# Shaping an antibody interface against NusG

A loop tyrosine of NusG, the bacterial transcription antitermination protein, lies where the two chains of our starting antibody Fv meet. We examine the interface around it one replacement at a time. All structures and changes in binding here are computed, not measured.

Target sequence: MARQINTGERNWYAIHTYAGYEDNVARNLKQRIQSLAKEDKIFNVIVPKEKKIKIRGGKRETIEEKIYPGYVLVEMIVTDDSWYVVRNTPSVTGFIGAGTIPTPLSKEEVDSLMKRMGWSV

Starting Fv: VH: EVQLVESGGGLVKPGGSLKLSCAASGFTVSSYSMSWVRQTPEKRLEWVAMIYHNGSEKYYPDSVKGRFTISRDNAKNTLYLQMSSLRSEDTAMYYCARRDFAGAFEYWGQGTLVTVSS VL: DIQMTQSPASQSASLGESVTITCLASQTIYTALAWYQQKPGKSPQLLIYAASKLGDGVPSRFSGSGSGTKFSFKISSLQAEDFVSYYCQQYFNTLTTFGGGTKLEIK

Co-folded model of the target and the binder:
Amino acid sequence: MARQINTGERNWYAIHTYAGYEDNVARNLKQRIQSLAKEDKIFNVIVPKEKKIKIRGGKRETIEEKIYPGYVLVEMIVTDDSWYVVRNTPSVTGFIGAGTIPTPLSKEEVDSLMKRMGWSV
Amino acid sequence: EVQLVESGGGLVKPGGSLKLSCAASGFTVSSYSMSWVRQTPEKRLEWVAMIYHNGSEKYYPDSVKGRFTISRDNAKNTLYLQMSSLRSEDTAMYYCARRDFAGAFEYWGQGTLVTVSS
Amino acid sequence: DIQMTQSPASQSASLGESVTITCLASQTIYTALAWYQQKPGKSPQLLIYAASKLGDGVPSRFSGSGSGTKFSFKISSLQAEDFVSYYCQQYFNTLTTFGGGTKLEIK
């Protein structure tokens, strides 16, 4: 039976970063995936953002806000090697999860975040 | 329209047992990590149990470990807290709460009162 | 355990004033902090998550700031419905803990 914590499965995970470094982490991790040839284990890196319209002084502005500051989403199969690549990316402070084991997001959690970003799932 | 409705609270003597229920609607309980949080008469909030969305990982603080068991019934979309060996310090309003992926509690029920008294 | 020290325990203020509530964590929790409002006889409601991000539908007079160990929650231009209780929560680890609460009372 497939469980979300099965390290052989492709799941979405959340990683912690220093606040304000989310986009830097995403760029650096994408570069590290390529340079360390881990595209077969680490598939997507997303900083979850949503568009909002604000009115300031009678002017309409479209801004893009992080849905969850301090977090980056990573779609991956967790192995010792893939974990190491992600965890050792500069400004990553860890995976969300119990103890040392990364905890995957459920499909419904992922779908909810993707919907807020305006993405098709 | 996420809703959580707790029930099963009441008066119980020290050493007794009680099972709390939390009926969930507007979402599938097995899709989210769920928690029980209690509020003491002194208005202090304490987390007392969490069940991870996979259903097998459960966590408790030391104050209730071994005495409380969180569980769920996916067919009934219902969360439970089995409490045993109850003590006077377990007297509290017990809330069930839906946890976001990072650990904040987005949705809370209205609570059910548990009083442990001689 | 990560201890959360919330201050003050109570605060008096007038309509239209601003107040600031603080929480101190016993170790760094980065930005894994939430603020809750609790009206008498009701359950807590999430106002702020990730230290500074407002929940959906939360009025802009509420704000949060901080990272690491020191966090602030501010209410600008107090309205009558704001004179209730407030709690912080650290959710950095599974053993999540709350501050002791602040009761906000009208002068």

Numbering runs sequentially along each chain and follows no antibody convention. The tyrosine is target Y68, contacted by heavy-chain CDR-H3 and by light-chain Y49, A50 and Y91. CDR-H1 and CDR-H2 lie along target residues T103 to E109, while CDR-L1 reaches target Y18 and T93. Each mutant is made from, and compared with, the best design so far, called the incumbent.

## 1. Light-chain A32I

Carrying light-chain A32I, the Fv is predicted to bind far more weakly than the incumbent. This CDR-L1 alanine only grazes target H16 and Y71. Isoleucine packs against H16, but target Y68 loses its packing with heavy-chain A102 and light-chain A50, and its hydrogen bond with light-chain Y91. The branched side chain probably pushes its neighbours out of register. Alanine stays.

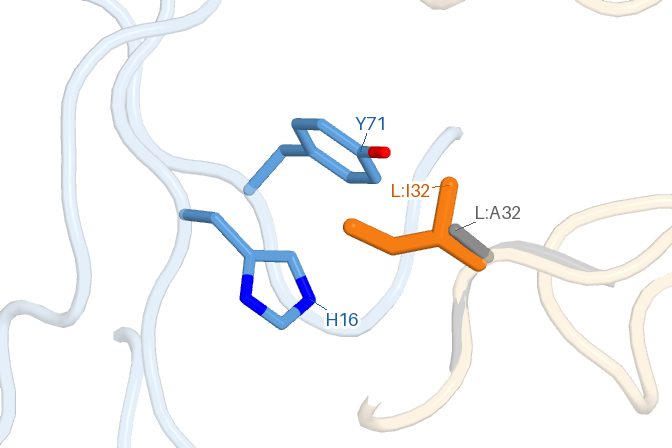
Light-chain A32I beside target H16 and Y71, with the old side chain gray, the new one orange and target residues blue. These views use one predicted model apiece and draw its polar contacts as dashes; a bond that most other predictions lack is treated as absent in the text.

## 2. Heavy-chain H53P

With heavy-chain H53P, predicted binding deteriorates sharply. In CDR-H2, the histidine hydrogen-bonds to the backbone of target P104 and packs against S106. The mutant cannot be placed reliably on the target. Proline has no hydrogen-bond donor and restricts the loop's backbone, and either property could be responsible. Histidine is retained.

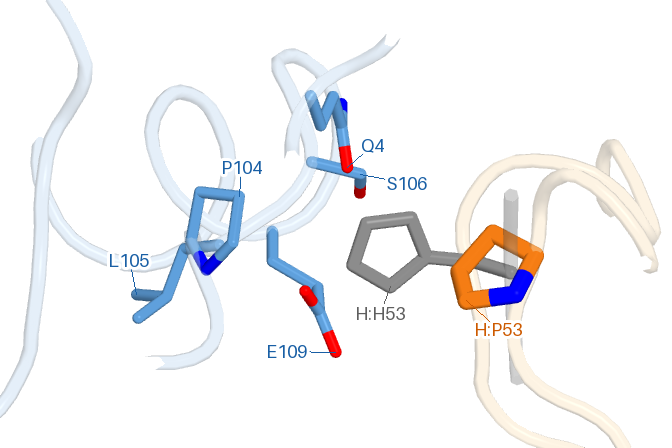
Heavy-chain H53P, laid onto the earlier pose, near target P104, L105 and S106.

## 3. Light-chain Y30F

The predicted effect of light-chain Y30F is much weaker binding. This CDR-L1 tyrosine rests against target Y18 and T93, whereas the mutant has no dependable docked structure. Only a hydroxyl is removed, which suggests that polarity matters here. However, the tyrosine shows no hydrogen bond to the target, so its contacts do not explain the size of the loss. The incumbent stands.

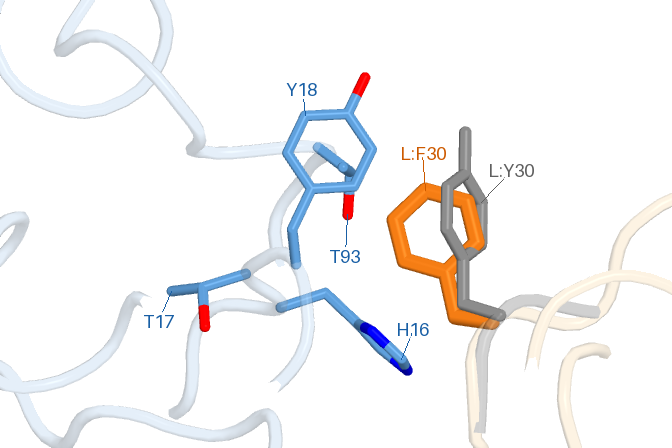
Light-chain Y30F, laid onto the earlier pose, near target H16, Y18 and T93.

## 4. Heavy-chain F101L

Heavy-chain F101L is predicted to lower affinity severely. From CDR-H3, the phenylalanine packs among target A14, Y68, Y71, I96, L105 and L113, a largely hydrophobic pocket. With leucine, the binding arrangement becomes uncertain. Leucine is hydrophobic too, but it is smaller and lacks a flat ring, so it probably cannot reach all these walls together. Phenylalanine stays.

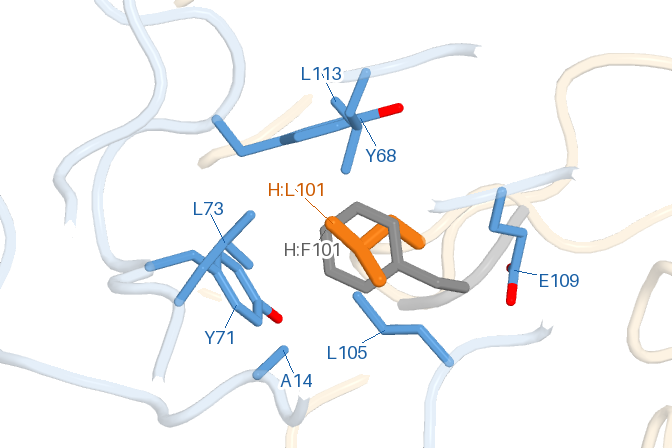
Heavy-chain F101L among target A14, Y68, Y71, L105 and L113.

## 5. Heavy-chain S56D

The computed verdict on heavy-chain S56D is beneficial. Neither serine nor aspartate at this CDR-H2 position makes a persistent contact with the target. Elsewhere, heavy-chain T28 gains a hydrogen bond to target E108, while light-chain D56, a different residue, comes close to the like charge of target E50. The added negative charge may act at a distance or through the loop's shape, but direct contacts do not account for the gain. This mutant becomes the incumbent.

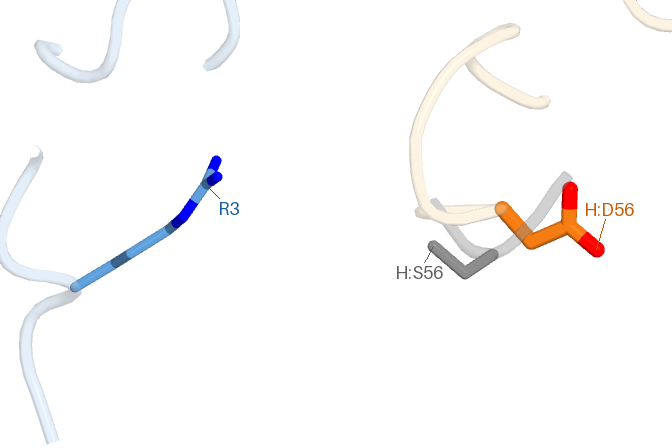
Heavy-chain S56D shown with target R3.

## 6. Heavy-chain S31Y

After heavy-chain S31Y, the Fv is expected to hold the target far more loosely than the incumbent does. This CDR-H1 serine makes a backbone hydrogen bond with target S106, and both hydrogen-bonds to and packs against E108. The mutant yields no trustworthy pose. Tyrosine also has a hydroxyl, but carries it much farther out, on a ring that probably does not fit so close an approach. Serine remains.

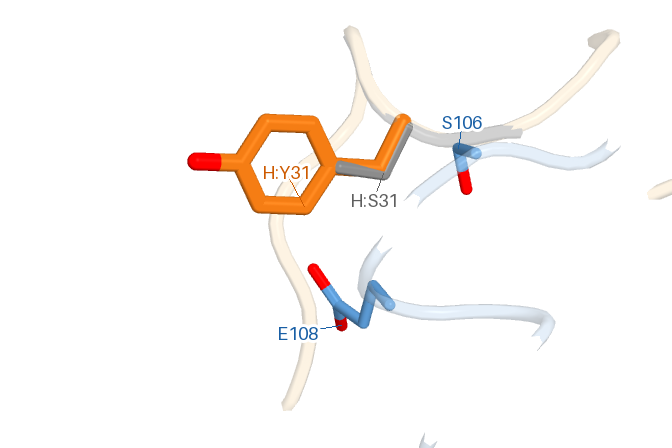
Heavy-chain S31Y, laid onto the earlier pose, near target S106 and E108.

## 7. Light-chain Y30L

Carrying light-chain Y30L, the Fv is greatly impaired in predicted binding. In the incumbent, the tyrosine packs against target H16 as well as Y18 and T93. Leucine, like phenylalanine, leaves the complex without a reliable structure. Both are purely nonpolar, which suggests that hydrophobic bulk alone does not satisfy this partly polar patch. The replacement is dropped.

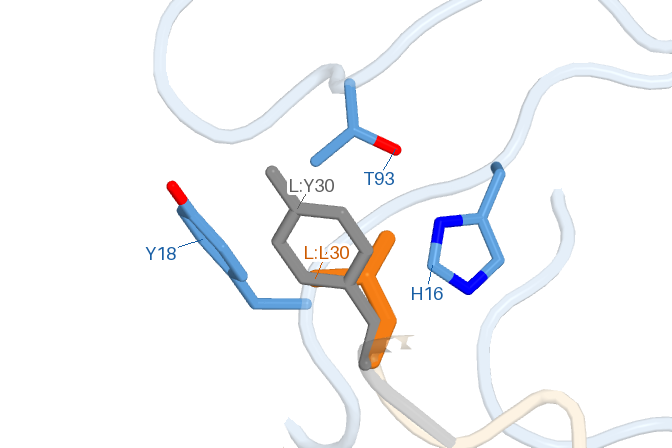
Light-chain Y30L, laid onto the earlier pose, near target H16, Y18 and T93.

## 8. Light-chain Y30T

With light-chain Y30T, modelled binding declines relative to the incumbent. Threonine packs against target H16 and hydrogen-bonds to it, but gives up tyrosine's contacts with Y18 and T93. Light-chain A50 also stops packing against target Y68. The predicted loss is smaller than with phenylalanine or leucine, so a hydroxyl seems to help, while tyrosine adds the reach to span the patch. Tyrosine is kept.

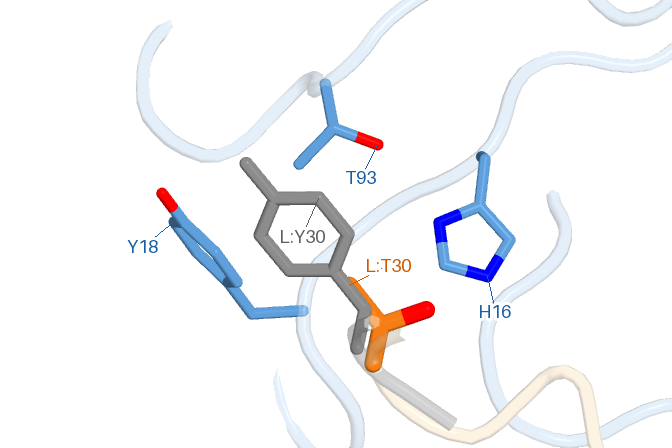
Light-chain Y30T beside target H16, Y18 and T93.

## 9. Light-chain T31S

Light-chain T31S is expected to weaken binding. The CDR-L1 threonine brushes target H16 and A19; serine brushes these along with P69 and G70. Farther away, heavy-chain Y52 gains hydrogen bonds to the backbone of target G97 and A98, while light-chain K53 approaches the like charge of target R116. That repulsion or the missing methyl group may outweigh the new bonds, though the contacts do not settle the cause. Threonine stays.

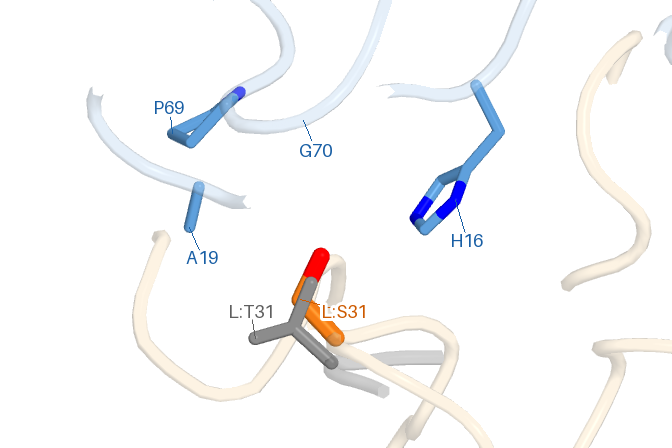
Light-chain T31S near target H16, A19, P69 and G70.

## 10. Heavy-chain A102I

Heavy-chain A102I is predicted to enhance affinity. Both alanine and isoleucine at this CDR-H3 position pack against target Y68 and Y71, but isoleucine offers the rings more nonpolar surface. Its neighbours adjust: heavy-chain F101 exchanges target Y71 for L73, and heavy-chain D100 loses its hydrogen bond and packing with Y68. Fuller hydrophobic packing apparently more than repays these losses. The mutant, which also carries heavy-chain S56D, becomes the incumbent.

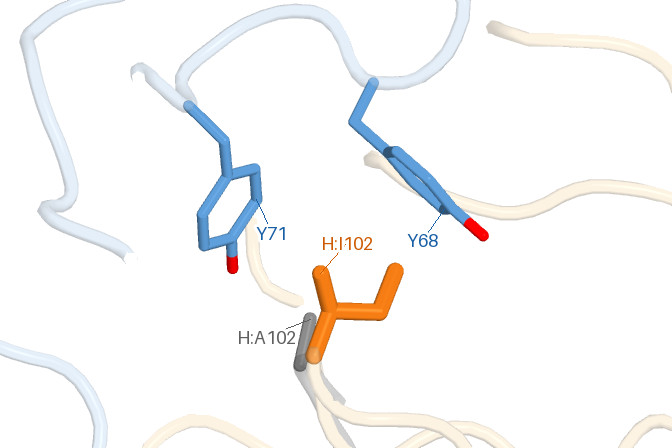
Heavy-chain A102I against target Y68 and Y71.

## 11. Light-chain A50K

The computed verdict on light-chain A50K is strongly detrimental. In the incumbent, this CDR-L2 alanine makes only glancing contact with target P69, and with lysine no convincing complex emerges. A long, charged side chain probably finds too little room or solvent beside this target loop. Slight contact evidently need not mean spare space. Alanine is retained.

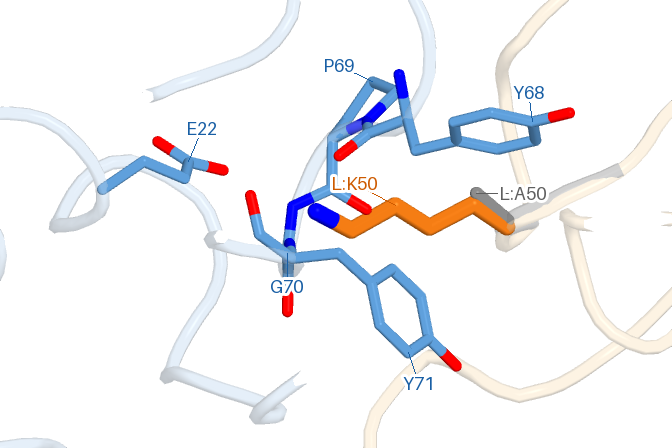
Light-chain A50K, laid onto the earlier pose, near target E22, Y68, P69, G70 and Y71.

## 12. Heavy-chain H53Y

After heavy-chain H53Y, the predicted grip on the target is looser than the incumbent's. Tyrosine preserves histidine's hydrogen bond to the backbone of target P104 and its packing against S106. It even adds a hydrogen bond to S106 and packing against L105, so the contacts alone do not explain the decline. Keeping a donor may be why it fares better than proline, while the compact histidine may fit with less strain. Histidine stays.

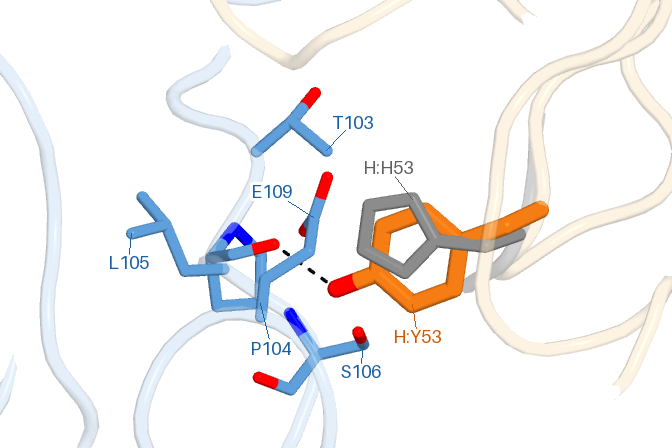
Heavy-chain H53Y along target T103, P104, L105 and S106.

## 13. Light-chain A32V

Carrying light-chain A32V, the Fv is predicted to bind much less well than the incumbent. Alanine now just skims target Y71, whereas valine packs against H16, as isoleucine did. No accompanying loss of contacts explains the decline this time. Both replacements branch close to the backbone, however, which suggests that this position cannot accommodate such bulk. The incumbent stands.

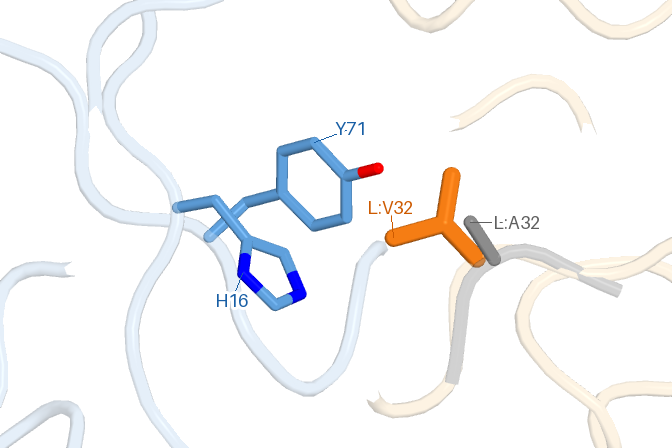
Light-chain A32V beside target H16 and Y71.

## 14. Light-chain Y91H

With light-chain Y91H, predicted binding improves over the incumbent. This CDR-L3 tyrosine hydrogen-bonded to target Y68 in the starting design, but by now only grazes Y71, and histidine does the same. The smaller ring may sit more comfortably near the enlarged heavy-chain I102, although no contact change confirms this. The replacement is carried forward.

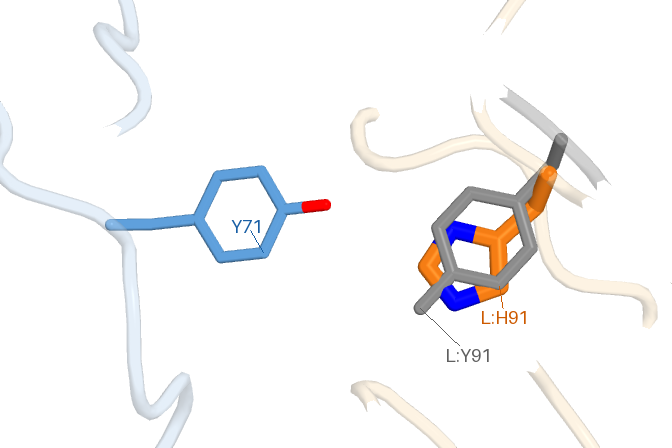
Light-chain Y91H near target Y71.

## The resulting design

The best design combines heavy-chain S56D + A102I with light-chain Y91H. It is predicted to bind far better than the starting Fv, with a confidently modelled interface.

Final Fv: VH: EVQLVESGGGLVKPGGSLKLSCAASGFTVSSYSMSWVRQTPEKRLEWVAMIYHNGDEKYYPDSVKGRFTISRDNAKNTLYLQMSSLRSEDTAMYYCARRDFIGAFEYWGQGTLVTVSS VL: DIQMTQSPASQSASLGESVTITCLASQTIYTALAWYQQKPGKSPQLLIYAASKLGDGVPSRFSGSGSGTKFSFKISSLQAEDFVSYYCQQHFNTLTTFGGGTKLEIK

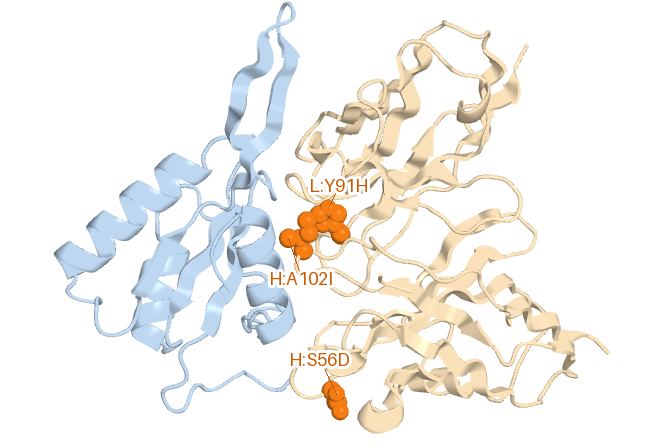
The final complex, with the target pale blue, the Fv pale orange and side chains that differ from the start as orange spheres.

## What NusG wants from a binder

The predictions favor a hydrophobic centre: an aromatic ring at heavy-chain 101 against target A14, Y68, L73 and L105, and a branched nonpolar side chain at heavy-chain 102 against Y68 and Y71.

Around it, they favor well-fitted polar groups. Heavy-chain S31 and H53 hydrogen-bond along target P104 to E108, supported by heavy-chain T28. Light-chain Y30 spans target H16, Y18 and T93, and light-chain T31 hydrogen-bonds to H16 in the final model. Heavy-chain D56 and light-chain H91 are also preferred, for reasons the contacts leave open.

Other contacts go untested by replacement. Light-chain Y49 and K53 hydrogen-bond to the backbone of target I67 and K66, respectively. Light-chain K53 forms salt bridges with target E50 and E65, and light-chain D56 forms one with R116 despite lying near E50.

The predictions argue against enlarging light-chain A32 with branched side chains, putting lysine at light-chain 50, or removing the hydroxyl or ring at light-chain 30. They also disfavor serine at light-chain 31, tyrosine at heavy-chain 31, proline or tyrosine at heavy-chain 53, and leucine at heavy-chain 101. Added bulk is favored against the target's paired tyrosines, Y68 and Y71, but new contacts elsewhere do not by themselves improve predicted binding.